# A nanobody interface with a MarR family regulator

The target is a MarR family winged helix-turn-helix transcriptional regulator from Paenibacillus ehimensis.

Target sequence: MQGGRGDANPLGRLILEIRRLERNPRHYGGVGPLTPTEIHTIDAIGREDGILMSELAARLGITKGAATQIIGRLEAKALVRRTPHPGDSRSVIVSLAEQGKAAHKAHEELHRSFYNQLRAELGAEGISTFEEGIEKFIAFLKK

Starting nanobody, numbered sequentially along the chain: EVQLVESGGGLVQAGGSLRLSCVASGIGASLDYAAWYRQPPGNERDWVATINRDNTYYADSVKGRFTVSRDNAKNTLYLQMNSLEPEDTATYYCWDDDNAIWGQGTLVTVSS

A model of the two together, with the target as the first chain:
């Protein structure tokens, strides 16, 4: 790809691909369509007993209002449940519905498959270097 | 054991209407948190509509054309489909979250 290389280095191309997936969401374990934001939120909720909406927002690094809107979209898709906190009616516990658990499991398997493939291509040290590079880029962006 | 049986599918011309039914039977049968999905030929299942107690939700592609409802006395979930388009062609499945069970599906074919 001649003239195109200067327009979209690997990091820039990654950002564009994530935006493309947001517009063209995909299925996880026969569940979908789901955007990267939606499947990442499902991962953050986890398959266990549920999480307070405030704790979920903190895990995602977003406001409670933004988390509430994402959870509304997931609930509309029958992927999560909201229940009142037993000791405080203003607090909300979010847990995965059964289809949300299926999506969570499929996404874990996809992530594991990606890393197994990457390990085969780059080796264990190559993976360590890759992850270190990612962390350095994240730190640069936070400045 | 809970079973879901969909019915009401068939062949219809574009612009037409169909009403799908999903009857839940068995001990513990409930449609309090239930959804319709559809699987176009050669594709994965896509979410269509959800009923969660008294709230209803719709995919953008069907909003304004489809209506989900429930009759608790008959343990039946309905999907009223109006203004059907060829892209609505799919096998339609009922999902009951409380029992984690799918129905067998009912085929809807919309011809131009």

All structures and outcomes described here are computational predictions, not measurements.

## CDR2 and CDR3 at the target's helix and strand

The first candidate changes tyrosine 57 to leucine in CDR2, where the tyrosine lies against the target's helical Ala76. Given this replacement, binding is expected to fall short of the starting design, which remains the working design. No reliable pose emerges, perhaps because leucine covers alanine less well than a flat ring does.

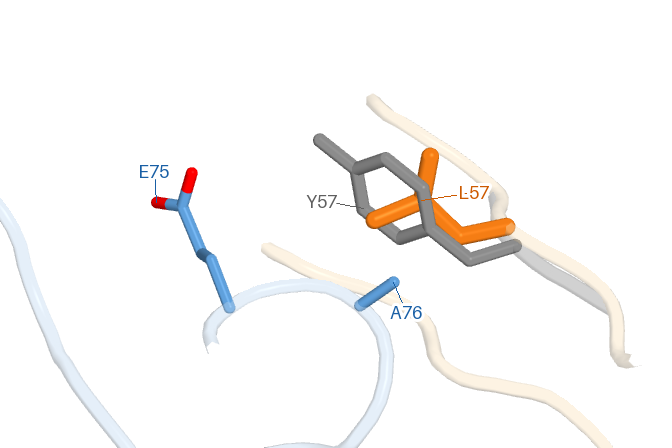
Tyrosine 57 to leucine near target Glu75 and Ala76, with the old side chain gray, the new one orange and the target's residues blue. Throughout, dashed lines are the polar contacts of just the one model drawn; the discussion ignores those that don't recur across predictions.

The next candidate combines arginine 53 to aspartate in CDR2 with aspartate 97 to threonine in CDR3. Arg53 has no steady contact, whereas Asp97 forms a salt bridge with target Arg81, rests on target Ala97 and Glu98, and hydrogen-bonds to the latter's backbone. The variant is predicted to be a much stronger binder and becomes the working design. Asp53 also lacks steady contact, and Thr97 only grazes target Ala78, Arg81 and Ala97, but the framework gains contacts with target Gly30 and Val31. Removing a negative charge beside target Glu98 may let the nanobody settle differently, although neither replacement is isolated.

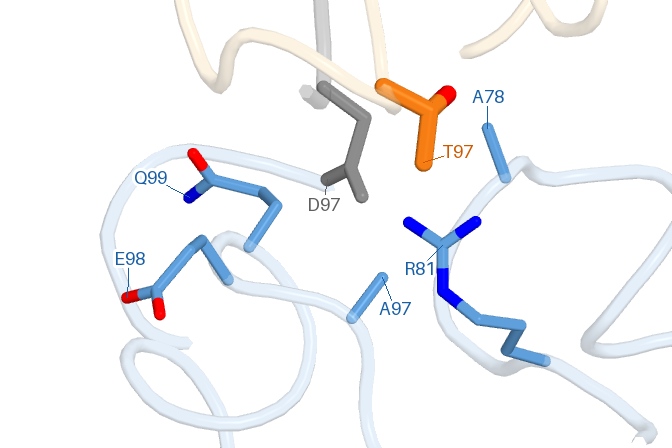
Aspartate 97 to threonine among target Ala78, Arg81, Ala97 and Glu98.

Tyrosine 57 to leucine is then tried in this background, where the ring still meets target Ala76. Predicted binding deteriorates sharply, and the replacement is dropped. The pose is again uncertain, consistent with a need for the broader side chain.

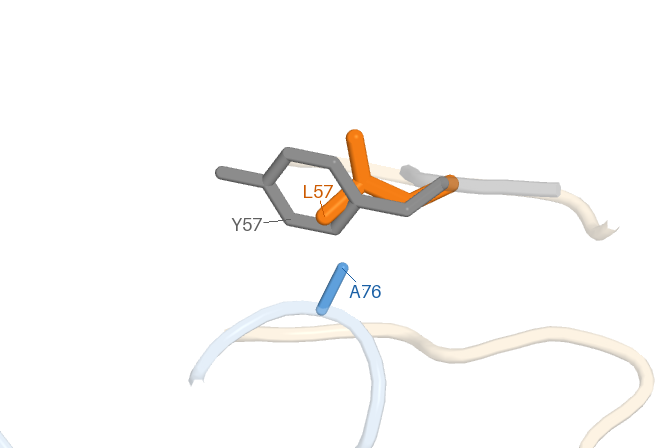
Tyrosine 57 to leucine beside target Ala76.

## CDR1 and its neighbors around target residues 75 to 81

Tyrosine 33 to arginine is paired with tyrosine 57 to phenylalanine. Tyr33, in CDR1, now hydrogen-bonds to the backbone of target Glu75 and Val80 and lies on Ala78, while Tyr57 covers Ala76. The pair may render the binder far less potent than the working design and is discarded. No dependable pose results. Arginine could be repelled by target Arg81, but the lost hydroxyl at position 57 may also matter.

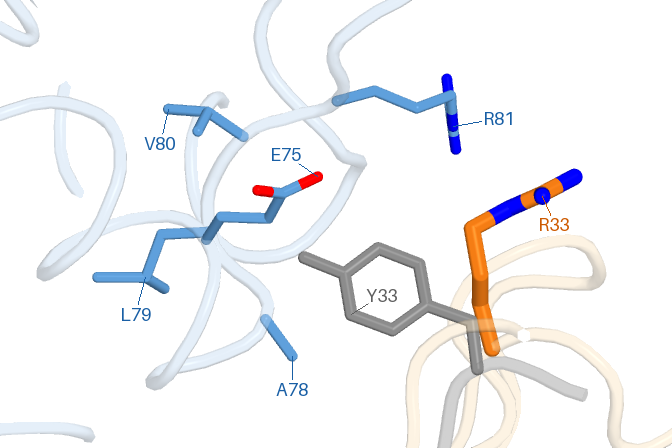
Tyrosine 33 to arginine near target Glu75, Ala78, Val80 and Arg81.

Another candidate changes threonine 97 to methionine and aspartate 98 to valine. Thr97 touches the target lightly, and Asp98 forms a salt bridge with target Arg81. Modelling indicates severely impaired binding, so neither is kept. The pose is unresolved; two nonpolar side chains plausibly leave the arginine without a polar partner.

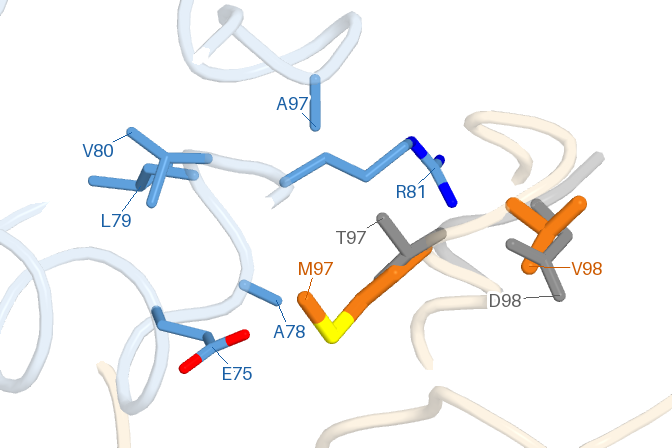
Threonine 97 to methionine and aspartate 98 to valine, laid onto the earlier pose near target Arg81 and Ala97.

Tyrosine 33 to isoleucine comes with threonine 50 to valine. Tyr33 bonds to the target backbone, and Thr50, in CDR2, both touches target Ala76 and hydrogen-bonds to its backbone. With these replacements, binding is expected to fall far below that of the working design, which stands. The variant cannot be placed with confidence. Valine resembles threonine in shape but lacks its hydroxyl, so that bond or the lost ring could be responsible.

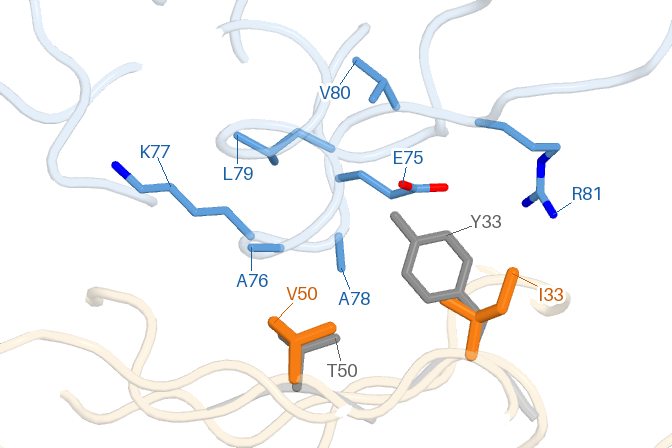
Threonine 50 to valine and tyrosine 33 to isoleucine, laid onto the earlier pose near target Glu75, Ala76 and Ala78.

The next pairing is tyrosine 33 to valine and alanine 100 to methionine, at positions touching target Ala78 and Glu98, respectively. This variant is modelled as a much weaker binder and is set aside. It has no trustworthy pose: valine may be too short to stand in for the ring, or methionine too bulky for CDR3.

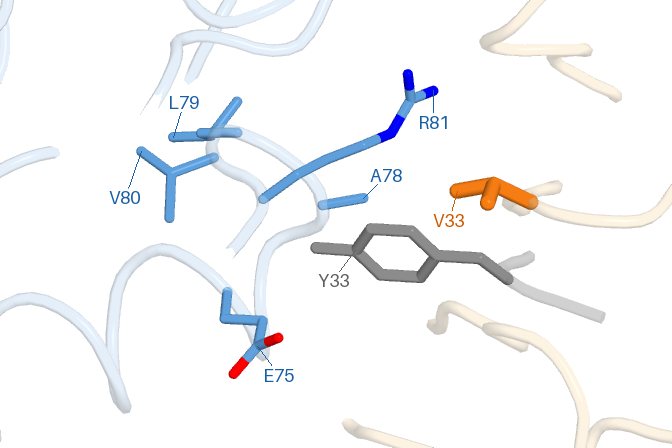
Tyrosine 33 to valine near target Glu75, Ala78 and Val80.

Alanine 34 to valine alters a CDR1 residue with no steady target contact. Predicted binding improves, and Val34 enters the working design. Valine makes no steady contact either, so the contacts do not explain the gain. It might stabilize the strand that presents the binder's Tyr33.

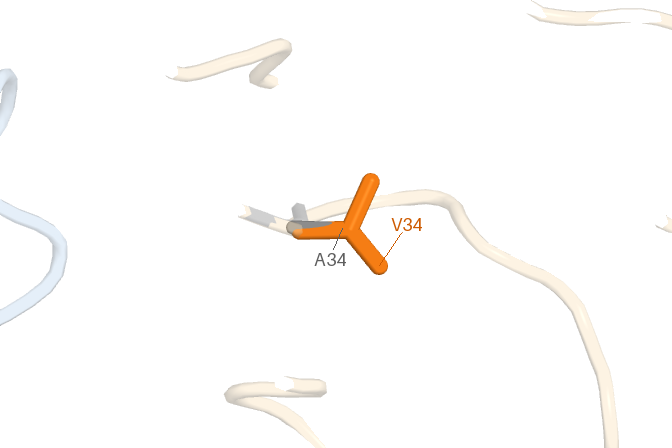
Alanine 34 to valine, with no target residue close enough to be drawn.

Tyrosine 33 to isoleucine is now combined with asparagine 52 to histidine. Tyr33 retains its backbone bonds and its contact with target Ala78, and Asn52, in CDR2, hydrogen-bonds to target Glu75. Together they may leave the binder far less potent, and both are rejected. No convincing pose is found, as with the earlier nonaromatic residues at position 33, although histidine could contribute.

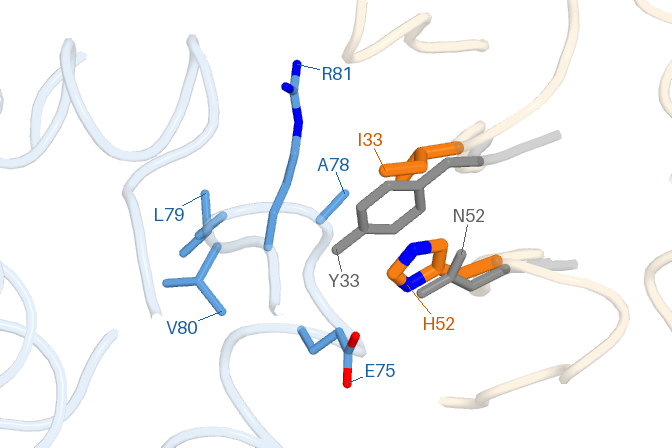
Tyrosine 33 to isoleucine and asparagine 52 to histidine near target Glu75, Ala78 and Val80.

## The aromatic contacts and the CDR3 edge

Tyrosine 57 to methionine and tryptophan 95 to serine replace rings that rest on target Ala76 and Gln99, respectively. The computed result is greatly impaired binding, and the working design is unchanged. The pose becomes unreliable, probably because aromatic surface is lost at two separate places.

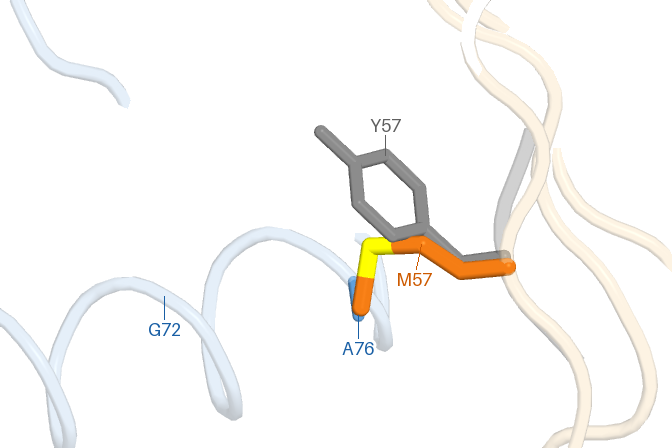
Tyrosine 57 to methionine, laid onto the earlier pose near target Gly72 and Ala76.

Valine 34 to alanine and threonine 97 to aspartate restore two starting residues. Val34 has no steady contact, while the backbone of Thr97 now hydrogen-bonds to target Arg81. Given both reversions, binding is expected to fall well short of the working design, so Val34 and Thr97 stay. Asp97 recovers its salt bridge and its contacts with target Ala97 and Glu98, but the framework's Glu44 and Arg45 lose their hold on target Gly30 and Gly32. This suggests that a locally attractive salt bridge can cost contacts elsewhere, though the loss of Val34 probably shares the blame.

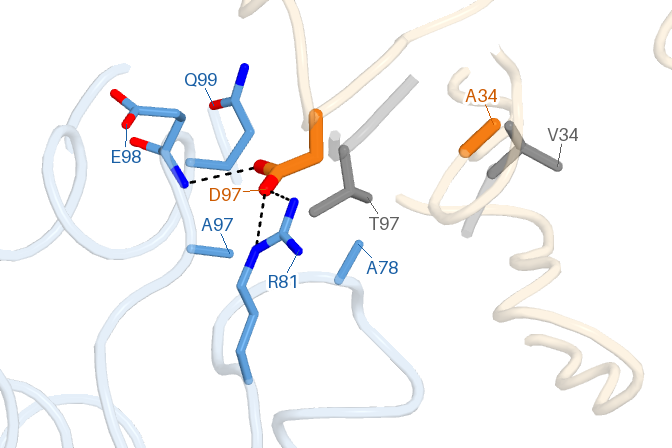
Threonine 97 to aspartate and valine 34 to alanine, with target Ala78, Arg81, Ala97 and Glu98.

Alanine 35 to tryptophan enlarges a CDR1 residue that only brushes target Ala78. The variant is predicted to be a far weaker binder and is not retained. It yields no credible pose, most likely because there is no room for an indole ring.

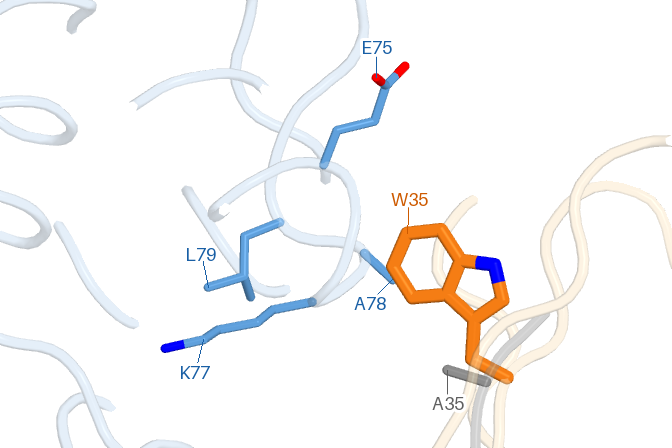
Alanine 35 to tryptophan, laid onto the earlier pose near target Lys77, Ala78 and Leu79.

Tyrosine 33 to phenylalanine accompanies aspartate 98 to asparagine. Tyr33 bonds to the backbone of target Glu75 and Val80, and Asp98 pairs with target Arg81. Binding improves in the prediction, and both join the working design. Phe33 lies against target Glu75 and Ala78, and Asn98 hydrogen-bonds to Arg81. The binder's Trp95 and Trp102 gain hydrogen bonds to the target's Ala78 backbone and Gln99, respectively, while Asn52 loses its bond to Glu75. The hydroxyl and the charge thus seem dispensable, but the gain cannot be assigned to either replacement.

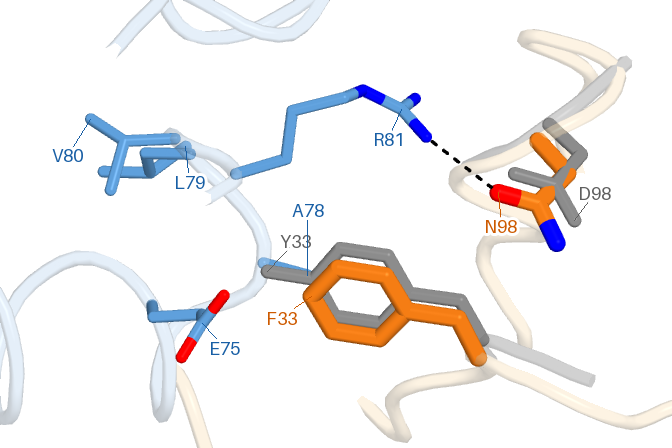
Tyrosine 33 to phenylalanine and aspartate 98 to asparagine near target Glu75, Ala78 and Arg81.

## CDR2 beside target Glu75 and Ala76

Asparagine 52 to histidine is tried alone, at a position now just grazing target Glu75. It may leave the binder about as potent as the working design, which keeps Asn52. Histidine sits more fully against Glu75, but this contact apparently adds little.

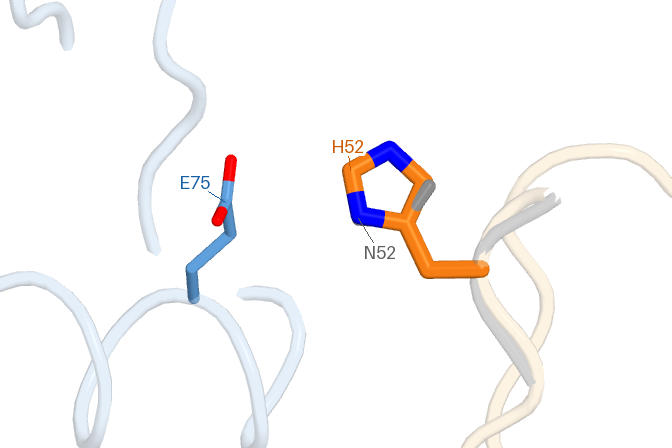
Asparagine 52 to histidine beside target Glu75.

Phenylalanine 33 to serine is paired with asparagine 52 to lysine. Phe33 covers target Glu75 and Ala78, and Asn52 is marginally in contact with Glu75. The model points to heavily impaired binding, and the pair is discarded. No firm pose emerges. Any attraction between lysine and glutamate seems insufficient to offset the missing ring.

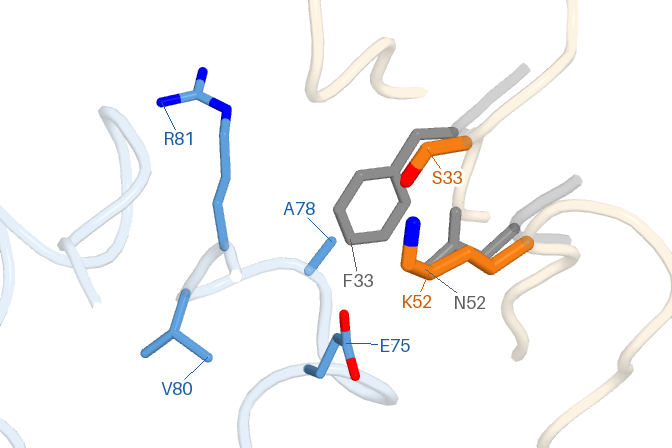
Phenylalanine 33 to serine and asparagine 52 to lysine near target Glu75, Ala78 and Arg81.

Asparagine 52 to histidine is next combined with tyrosine 57 to leucine, replacing a light contact with target Glu75 and a ring on target Ala76. With this pair, binding is expected to fall short of the working design, which is retained. His52 meets Glu75, and Leu57 still reaches Ala76. Since histidine alone is roughly neutral, leucine is the likelier cause.

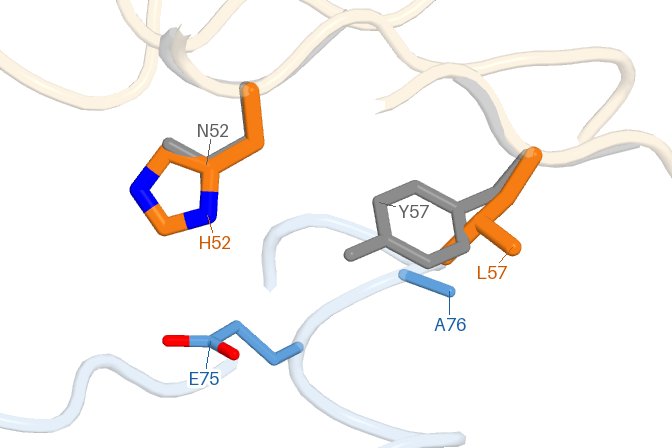
Tyrosine 57 to leucine and asparagine 52 to histidine beside target Glu75 and Ala76.

Tyrosine 57 to leucine is also made alone, again removing the ring from target Ala76. The variant is predicted to be a much weaker binder and is not adopted. Leucine keeps the contact, and the binder's Trp95 even gains one with target Glu98, so the contacts do not account for the loss. Tyrosine's shape or hydroxyl may supply something leucine cannot.

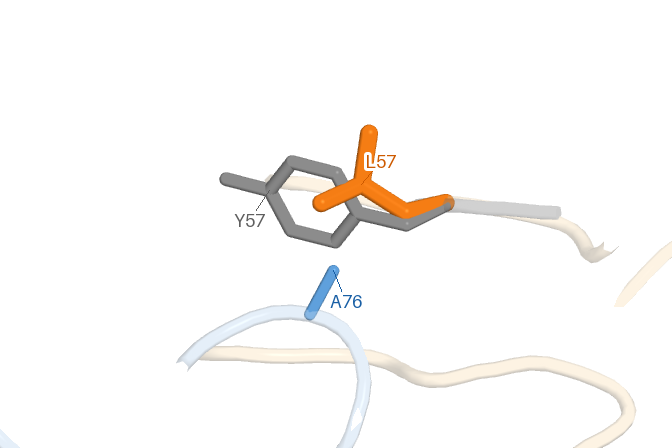
Tyrosine 57 to leucine against target Ala76.

## The whole interface

The best design carries Phe33, Val34, Asp53, Thr97 and Asn98. It has a confidently modelled interface and is predicted to bind far better than the starting nanobody.

Its sequence is: EVQLVESGGGLVQAGGSLRLSCVASGIGASLDFVAWYRQPPGNERDWVATINDDNTYYADSVKGRFTVSRDNAKNTLYLQMNSLEPEDTATYYCWDTNNAIWGQGTLVTVSS

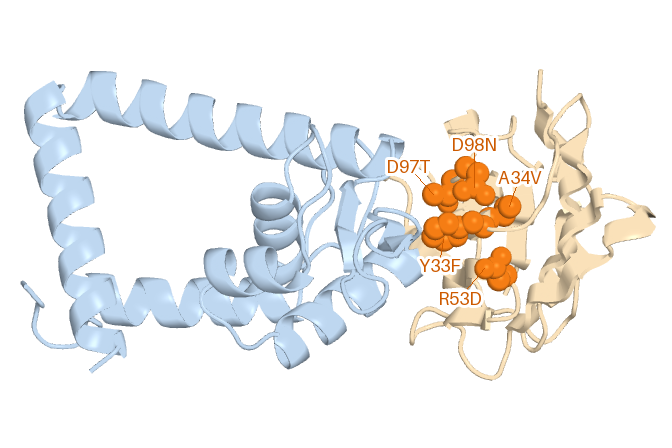
The final complex, with the target pale blue, the binder pale orange and side chains that differ from the start as orange spheres.

The predictions favor a binder that covers target residues 75 to 78 with aromatic side chains: phenylalanine or tyrosine at position 33, tyrosine at 57, and the unvaried Trp47. Thr50 and Trp95 add hydrogen bonds to the target backbone there, although neither is tested alone. Framework Tyr37 and residues 44 to 47 hold the target loop from His27 to Gly32, and Trp95 and Trp102 meet target Gln99. Near target Arg81, the preferred combination is neutral and polar, with threonine at binder position 97 and asparagine at 98. Valine is favored over alanine at 34, and position 52 accepts asparagine or histidine.

The predictions argue against leucine at 57, tryptophan at 35 and, on the evidence of paired replacements, nonaromatic residues at 33 or a nonpolar pair at 97 and 98. They also caution against pursuing a salt bridge to target Arg81 at the expense of the framework's contacts with the target loop.